Single changes to a nanobody modelled against LSm8

The target, U6 snRNA-associated Sm-like protein LSm8: MTQALEPFVNRVVSVITSDGRNIVGTMKGFDQSINVILDECHERVYSTNRGVEQVILGLYIIRGDNVALVGELDEELEARLDLSSIKAEPLNECKT

The starting nanobody (VHH): EVQLVESGGGLVQPGRSLTLSCAASGFTGVFALVTWYRQAPGKQRELVAFIMGALINYADSVKGRFTISRDNAKNSIYLQMNSLRPEDTALYYCAALRIDPDDPRPQTTYWGQGTQVTVSS

Structure prediction before any mutation:
């Protein structure tokens, strides 16, 4: 379990949290509880009537119980994206 | 108000040692994350070392030469730098991250202003 994140160390990742946030930054480490340290990170905030807003977080910890998905960011694709033109519904917290 | 103040920088010869200190005031708890960064002119900022709970880690460029520690009684974070090299020349600064244990969503990072380390023969 915990070794699954090792390939992401020092990579730019996108993390989806259990409460629906999308946080992008460089993973600098993680502990045995999967708490994850991101540096130079921002949150991407989606809405139906505005482009994606980037909220600067900087140095940030995502608690292990709040990590839903981790994926490496394709930096070449990201350099071509115009986030100001992307409109989408925000992700919601999982409801049952 | 939380403040971080670095000290211990200076001019040293290659192969020598320095100890940097980062004193925290205005906060009596334990920071969730304490870090040392460095930045040389014209280069990107580098995270040199951090402590998160029991996890301690170092950049590959300093592993085996630098040791991060903290002293909660003095509310201070240290960076022991041994076997210094000219490429270690940089402005060194600490950062500390506070998380409210009752509400972990907001996180506040405090930054020091830095202390200069110059390694030259």

The site on LSm8 lay mostly along its strands, with a hydrophobic patch of Ile37, Leu59, Tyr60 and Ile61 and charged residues including Asp19, Lys28, Asp31, Asp39 and Glu40. The nanobody met it with all three CDR loops and part of its framework. Numbering is sequential along each chain and follows no antibody scheme.

All structures and effects on binding described here were predicted by computer, and none was measured. Each step made one change to the template, meaning the best design up to that point.

Step 1. Asparagine went in place of Leu33, a CDR1 residue that rested against the target's Ile37, Leu59 and Ile61. Predicted binding was greatly reduced, and the change was dropped. The variant had no reliably modelled position on LSm8, probably because a polar amide was a poor partner for these aliphatic side chains.

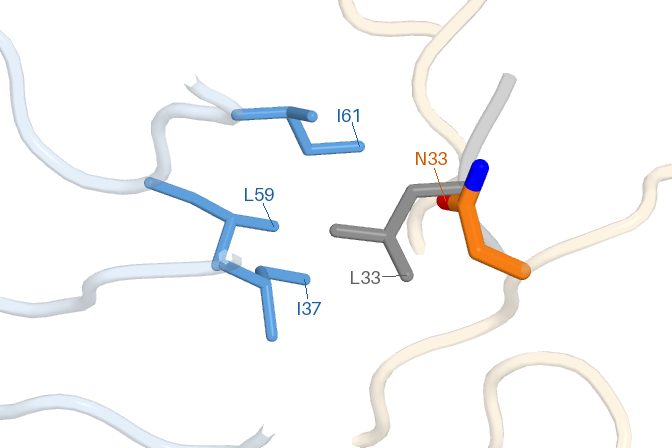
Asparagine (orange) in place of the binder's Leu33 (gray), with target residues Ile37, Leu59 and Ile61 in blue. Throughout, dashed lines are the polar contacts of just the one model drawn; the text follows the consensus of the predictions, so the two can differ.

Step 2. Methionine was tried in place of Gln107 in CDR3. The glutamine lay against the target's Tyr60 and Ile61 and hydrogen-bonded to the Ile61 backbone. Computed binding went down sharply, so glutamine stayed. No dependable complex emerged. Methionine has a similar reach but no amide, which suggested that the hydrogen bond mattered.

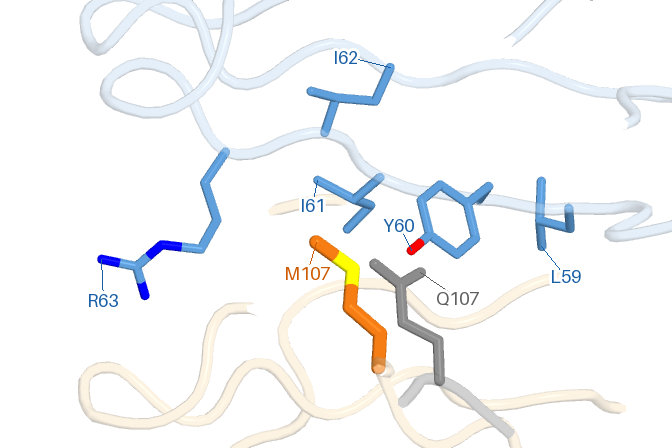
Methionine in place of Gln107, with the target's Leu59 through Arg63.

Step 3. Glutamate was put in place of Arg98, a CDR3 residue with no lasting contact with the target. The predicted effect was positive, and this variant became the template. Glu98 made no lasting contact either, so contacts did not explain the gain. The charge reversal may have acted through longer-range electrostatics or the shape of the loop.

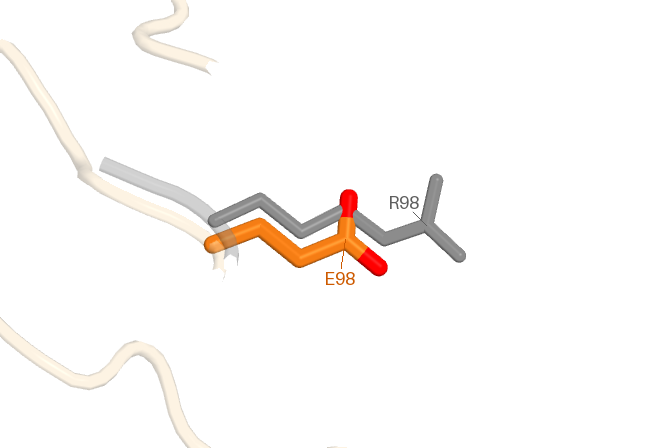
Glutamate in place of Arg98, with no target residue near enough to be drawn.

Step 4. Leucine went in place of Met52 in CDR2, which touched Asp31, Asn35, Ile37 and Ile61 of LSm8. This change was expected to reduce affinity greatly and was not kept. The variant could not be placed on the target with any certainty. Methionine's slender, flexible chain probably fitted a space that branched leucine could not, although both are hydrophobic.

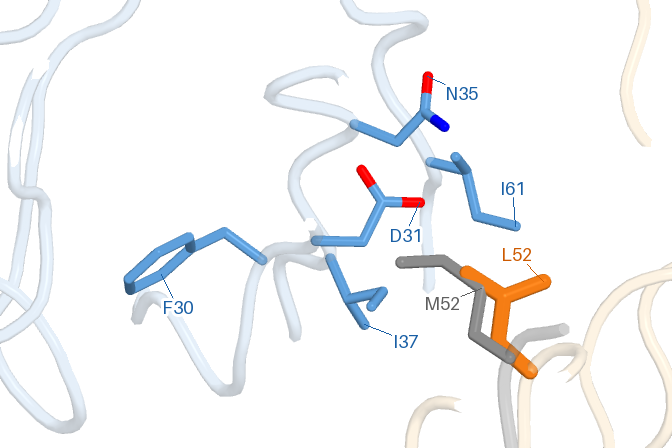
Leucine in place of Met52, with the target's Phe30, Asp31, Asn35, Ile37 and Ile61.

Step 5. Tyrosine was tried in place of Arg105 in CDR3, whose steady contact in this template was a hydrogen bond from its own backbone to the target's Tyr60. Predicted binding was essentially unchanged, and the template stood. Tyr105 kept that bond, lay against the target's Asp19 and Arg21, and hydrogen-bonded to Asp19 and Asn66. The new polar contacts may only have repaid the cost of displacing water.

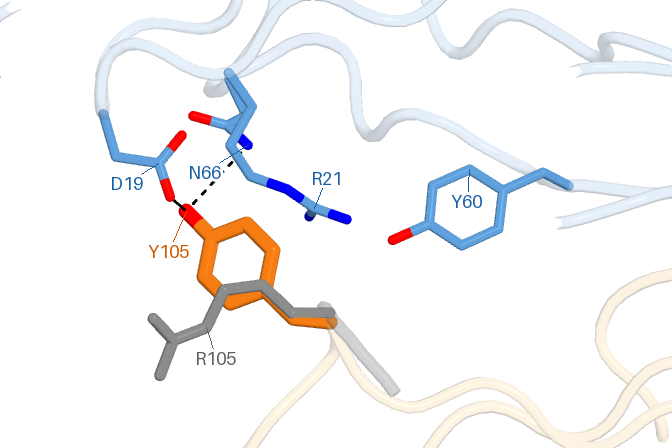
Tyrosine in place of Arg105, with the target's Asp19, Arg21, Tyr60 and Asn66.

Step 6. Valine went in place of Gln107, the residue that touched the target's Tyr60 and bonded to the main chain of Ile61. The predicted effect was strongly negative, and the change was discarded. How the variant sat on LSm8 was left uncertain. Short, branched valine presumably lacked both the reach and the hydrogen bonding of glutamine.

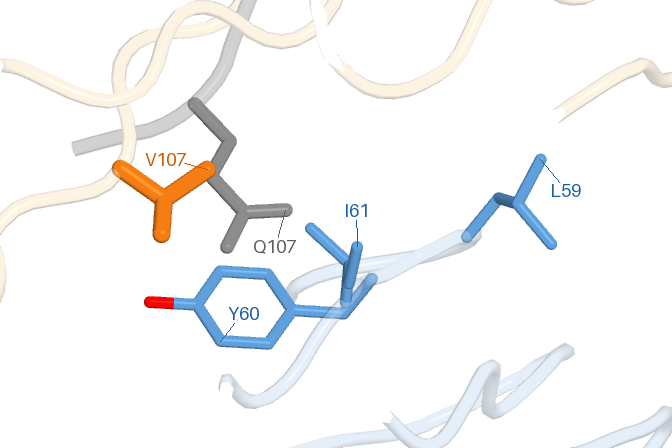
Valine in place of Gln107, with the target's Leu59, Tyr60 and Ile61.

Step 7. Histidine was put in place of Arg105, which held the target's Tyr60 through a backbone hydrogen bond. Computed binding stayed about level, so arginine remained. His105 preserved the bond and added hydrogen bonds to the target's Asp19 and Arg21. As with tyrosine, extra bonds to these charged residues seemed to bring little net benefit.

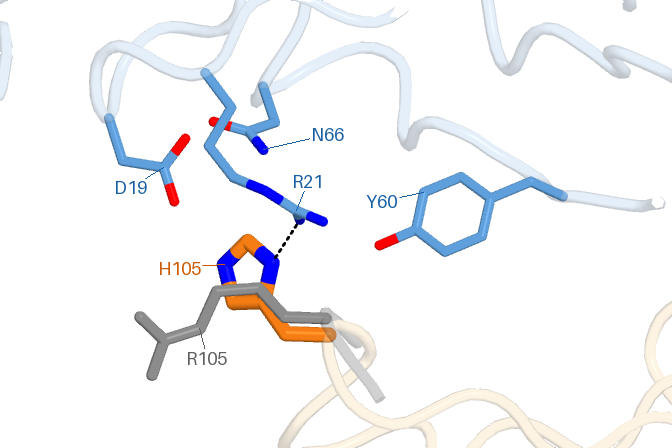
Histidine in place of Arg105, with the target's Asp19, Arg21, Tyr60 and Asn66.

Step 8. Glycine was tried in place of Gln107, whose side chain met Tyr60 and Ile61 of the target. Predicted binding was much reduced, and the template was left alone. No trustworthy arrangement of the two proteins was found. Glycine removed the side chain entirely and may also have loosened CDR3.

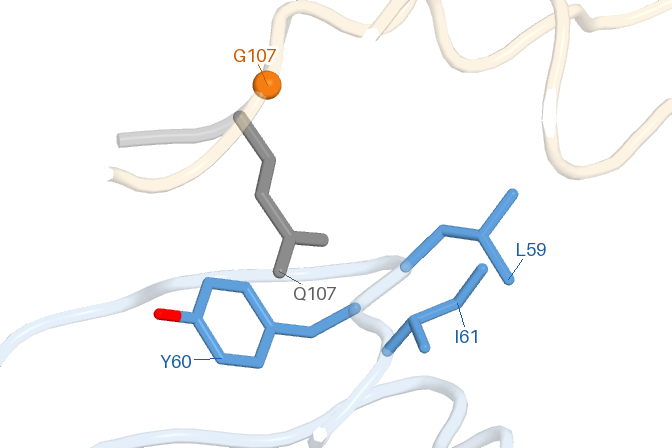
Glycine in place of Gln107, overlaid on the template's pose, with the target's Leu59, Tyr60 and Ile61.

Step 9. Glycine went in place of Leu33, which covered the target's Ile37, Leu59 and Ile61. Computed binding went down steeply, and leucine was retained. The modelled complex was too uncertain for its contacts to be read. Removing the side chain probably left a gap over the hydrophobic patch.

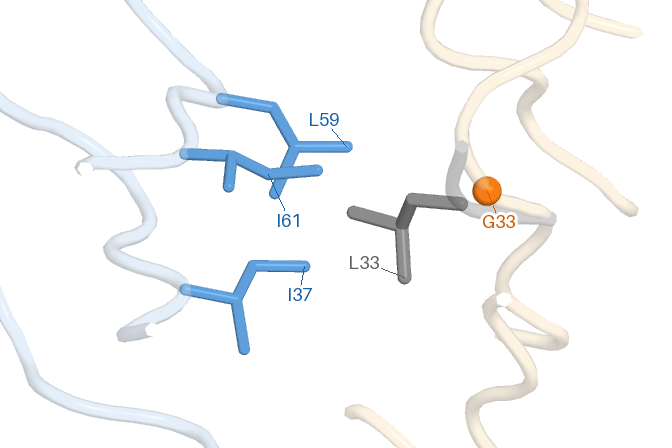
Glycine in place of Leu33, with the target's Ile37, Leu59 and Ile61.

Step 10. Tryptophan was put in place of Arg105, whose backbone bonded to the target's Tyr60. The predicted effect was negative, and the change was dropped. Trp105 kept that bond, spread over the target's Thr17, Asp19, Arg21, Tyr60 and Asn66, and hydrogen-bonded to Asp19. The binder's Asn57 also gained a hydrogen bond to the backbone of the target's Lys28. These additions did not explain the loss, though covering charged groups with a large ring may have been costly.

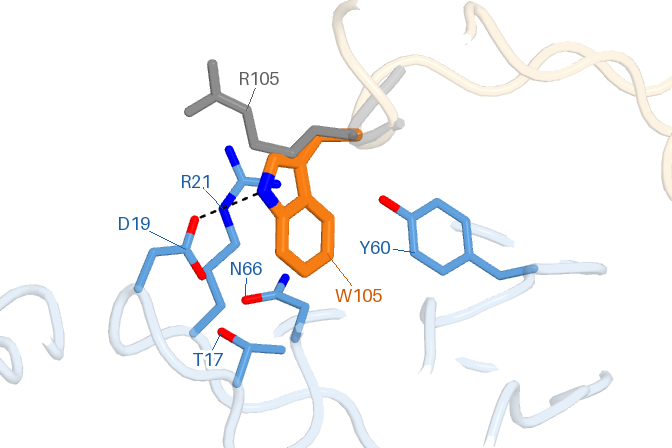
Tryptophan in place of Arg105, with the target's Thr17, Asp19, Arg21, Tyr60 and Asn66.

Step 11. Isoleucine was tried in place of Leu33, the partner of the target's Ile37, Leu59 and Ile61. Predicted binding was greatly reduced, so leucine stayed. Ile33 reached only Ile37. The binder's Met52 and Leu55 picked up the target's Phe30 and Gly29, respectively, but Arg45 lost its salt bridge to the target's Asp39, Ile99 left Ile61, and Arg105 lost its bond to Tyr60. Branching closer to the backbone apparently shifted how the nanobody sat.

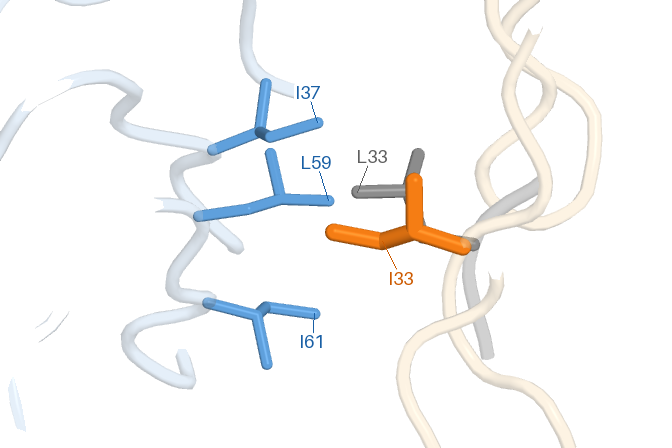
Isoleucine in place of Leu33, with the target's Ile37, Leu59 and Ile61.

Step 12. Isoleucine went in place of Leu55 in CDR2, which leaned on Phe30 and Asp31 of LSm8. The change was expected to reduce affinity and was set aside. Ile55 kept those neighbours and added the target's Gly29 and Ile37, but the framework residues Tyr37 and Arg45 lost their hold on the target's Asp39. The local gain seemed to have cost a more useful hydrogen bond and salt bridge elsewhere.

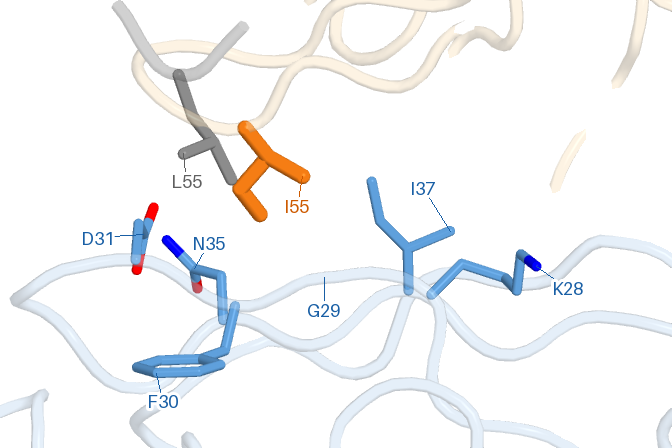
Isoleucine in place of Leu55, with the target's Lys28 through Asp31, Asn35 and Ile37.

Step 13. Proline was put in place of Arg105, which was linked by its main chain to the target's Tyr60. Computed binding went down, and the template stood. Pro105 only grazed Tyr60, without the hydrogen bond, and the binder's Pro104 lost contact with the target's Arg63. Proline has no backbone NH to donate and restricts loop shape, and either could have been responsible.

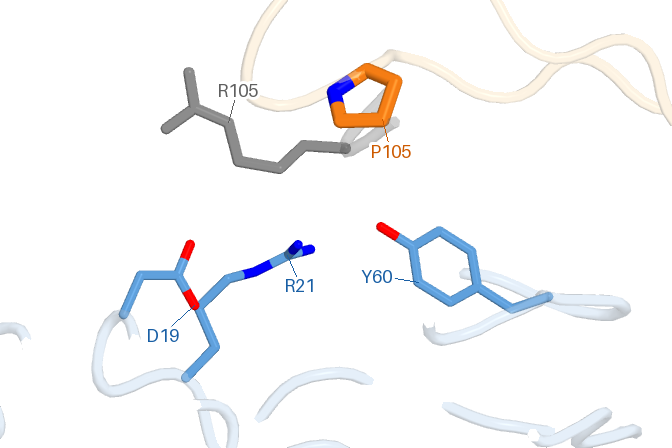
Proline in place of Arg105, with the target's Asp19, Arg21 and Tyr60.

Step 14. Alanine was tried in place of Gln107, which lay along the target's Tyr60 and Ile61 and bonded to the latter's backbone. The predicted effect was large and negative, and glutamine was kept. The variant had no well-defined binding position. Like methionine, valine and glycine, alanine lacks the amide, making its loss the likeliest shared cause.

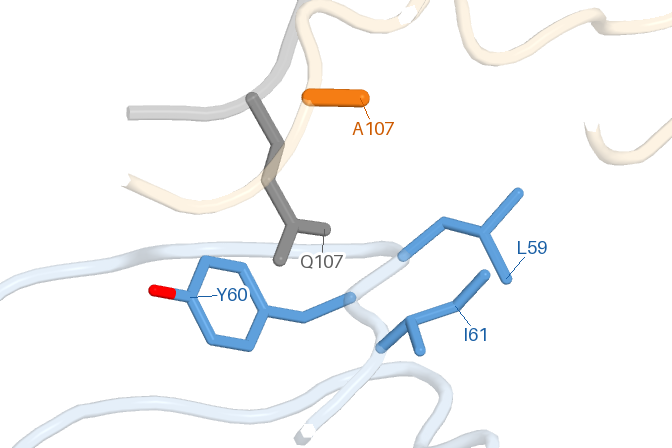
Alanine in place of Gln107, overlaid on the template's pose, with the target's Leu59, Tyr60 and Ile61.

Step 15. Glutamate went in place of Ile99 in CDR3, which touched the target's Ile61. Predicted binding was improved, and the change joined Glu98 in the template. Glu99 gave up Ile61 and formed a salt bridge with the target's Arg63. The binder's Leu97 also reached the target's Leu59, while Met52 lost touch with the target's Asp31. Pairing with the arginine was probably worth more than the hydrophobic contact it replaced.

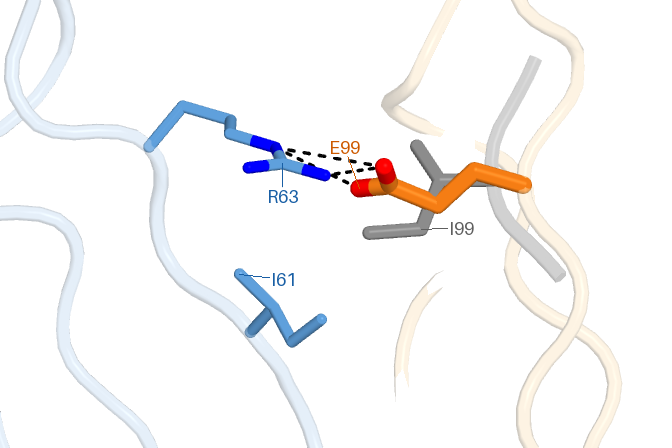
Glutamate in place of Ile99, with the target's Ile61 and Arg63.

Step 16. Glutamate was put in place of Phe50 in CDR2, whose ring lay against Lys28 and Ile37 of the target. Computed binding went down, so phenylalanine remained. Glu50 touched only Ile37 and formed no salt bridge with Lys28, and the binder's Leu55 came away from the target's Asp31. The lysine seemed to serve here as a nonpolar surface, and a charge beside Ile37 was probably unfavorable.

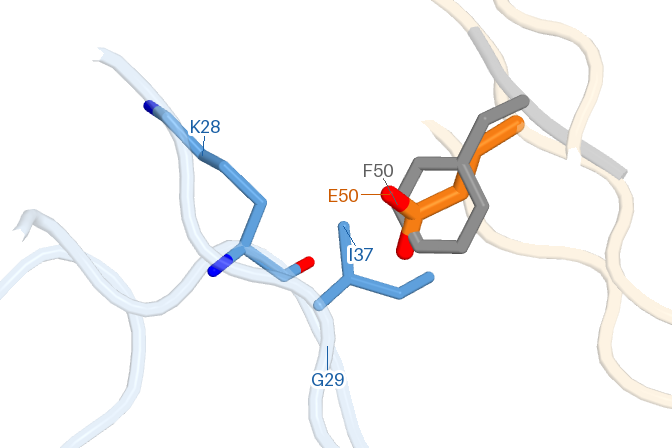
Glutamate in place of Phe50, with the target's Lys28, Gly29 and Ile37.

Step 17. Methionine was tried in place of Phe50, the neighbour of the target's Lys28 and Ile37. The predicted effect was about neutral, and the template was not altered. Met50 preserved both contacts. The binder's Asn57 gained a hydrogen bond to the Lys28 backbone, while Leu55 lost contact with the target's Asp31. Nonpolar bulk appeared to be enough here, with or without a ring.

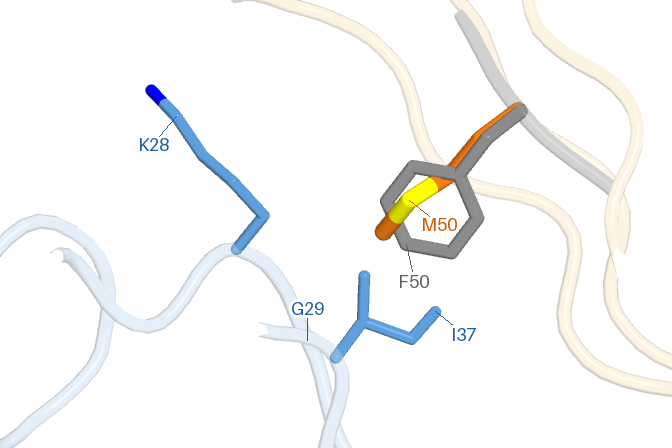
Methionine in place of Phe50, with the target's Lys28, Gly29 and Ile37.

Step 18. Aspartate went in place of Pro106, a CDR3 residue without a persistent target contact. This change was expected to enhance affinity and was carried into the template. Asp106 had no persistent contact either, but the binder's Arg105 no longer sat close to the like-charged Arg21 of LSm8, and Met52 regained the target's Asp31. The added negative charge or the freer backbone may have repositioned Arg105 and eased a repulsion.

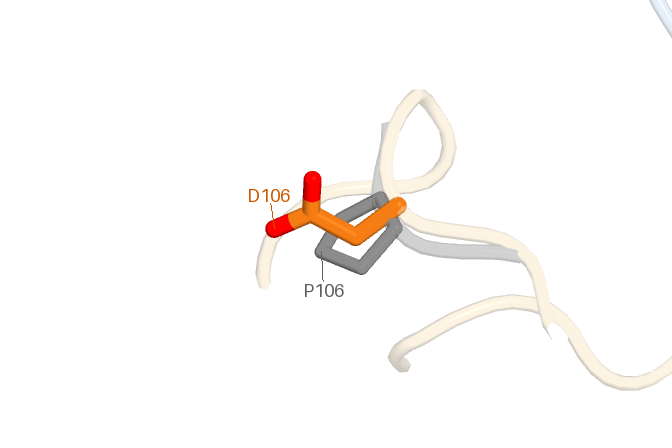
Aspartate in place of Pro106, with no target residue near enough to be drawn.

Step 19. Valine was put in place of Thr109 in CDR3, which just brushed the target's Leu59. Predicted binding was more or less unchanged, and threonine stayed. Val109 settled more fully against Leu59, but this contact was probably too small or peripheral to matter.

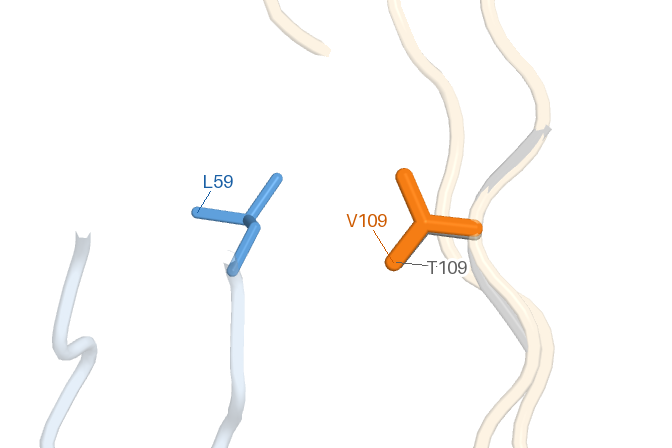
Valine in place of Thr109, with the target's Leu59.

The best design was the template from step 18, with glutamate in place of Arg98, glutamate in place of Ile99 and aspartate in place of Pro106. Its predicted binding was greatly improved over the start, and its interface was modelled with confidence.

Its sequence: EVQLVESGGGLVQPGRSLTLSCAASGFTGVFALVTWYRQAPGKQRELVAFIMGALINYADSVKGRFTISRDNAKNSIYLQMNSLRPEDTALYYCAALEEDPDDPRDQTTYWGQGTQVTVSS

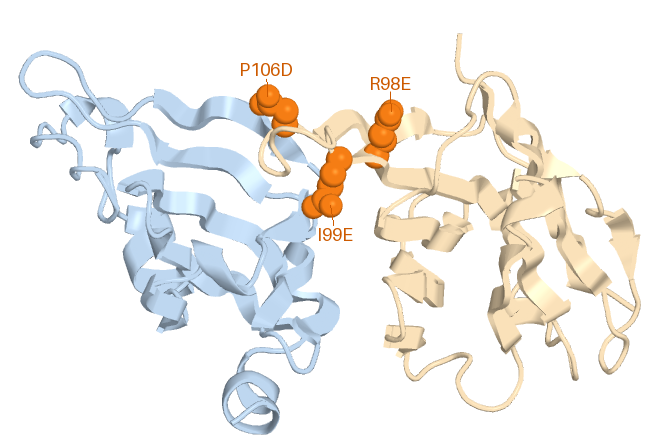
The whole final complex, with LSm8 in pale blue, the nanobody in pale orange, and the side chains of Glu98, Glu99 and Asp106 as orange spheres.

The predictions favored a binder that covered the target's Ile37, Leu59, Tyr60 and Ile61 with closely fitted side chains. This meant leucine at binder position 33, methionine at 52, and glutamine at 107 to bond with the Ile61 backbone. Position 50 suited a large nonpolar residue, either phenylalanine or methionine, and position 55 suited leucine over isoleucine. Leu97 on the hydrophobic patch, Leu47 against the target's Lys28, and Tyr37 and Arg45 at the target's Asp39 also belonged to the interface, though none was varied.

In CDR3, the predictions favored acidic residues at 99, facing the target's Arg63, and at 98 and 106, where the benefit seemed indirect. Position 105 appeared to need a backbone able to bond to the target's Tyr60. Arginine, which paired with the target's Asp19 in the starting and final designs, served about as well as tyrosine or histidine, whereas proline and tryptophan lowered computed binding. The predictions also argued against removing the amide at 107, shrinking Leu33, putting polar groups against the hydrophobic patch at 33 or 50, and treating similar hydrophobic residues as interchangeable at 33, 52 or 55.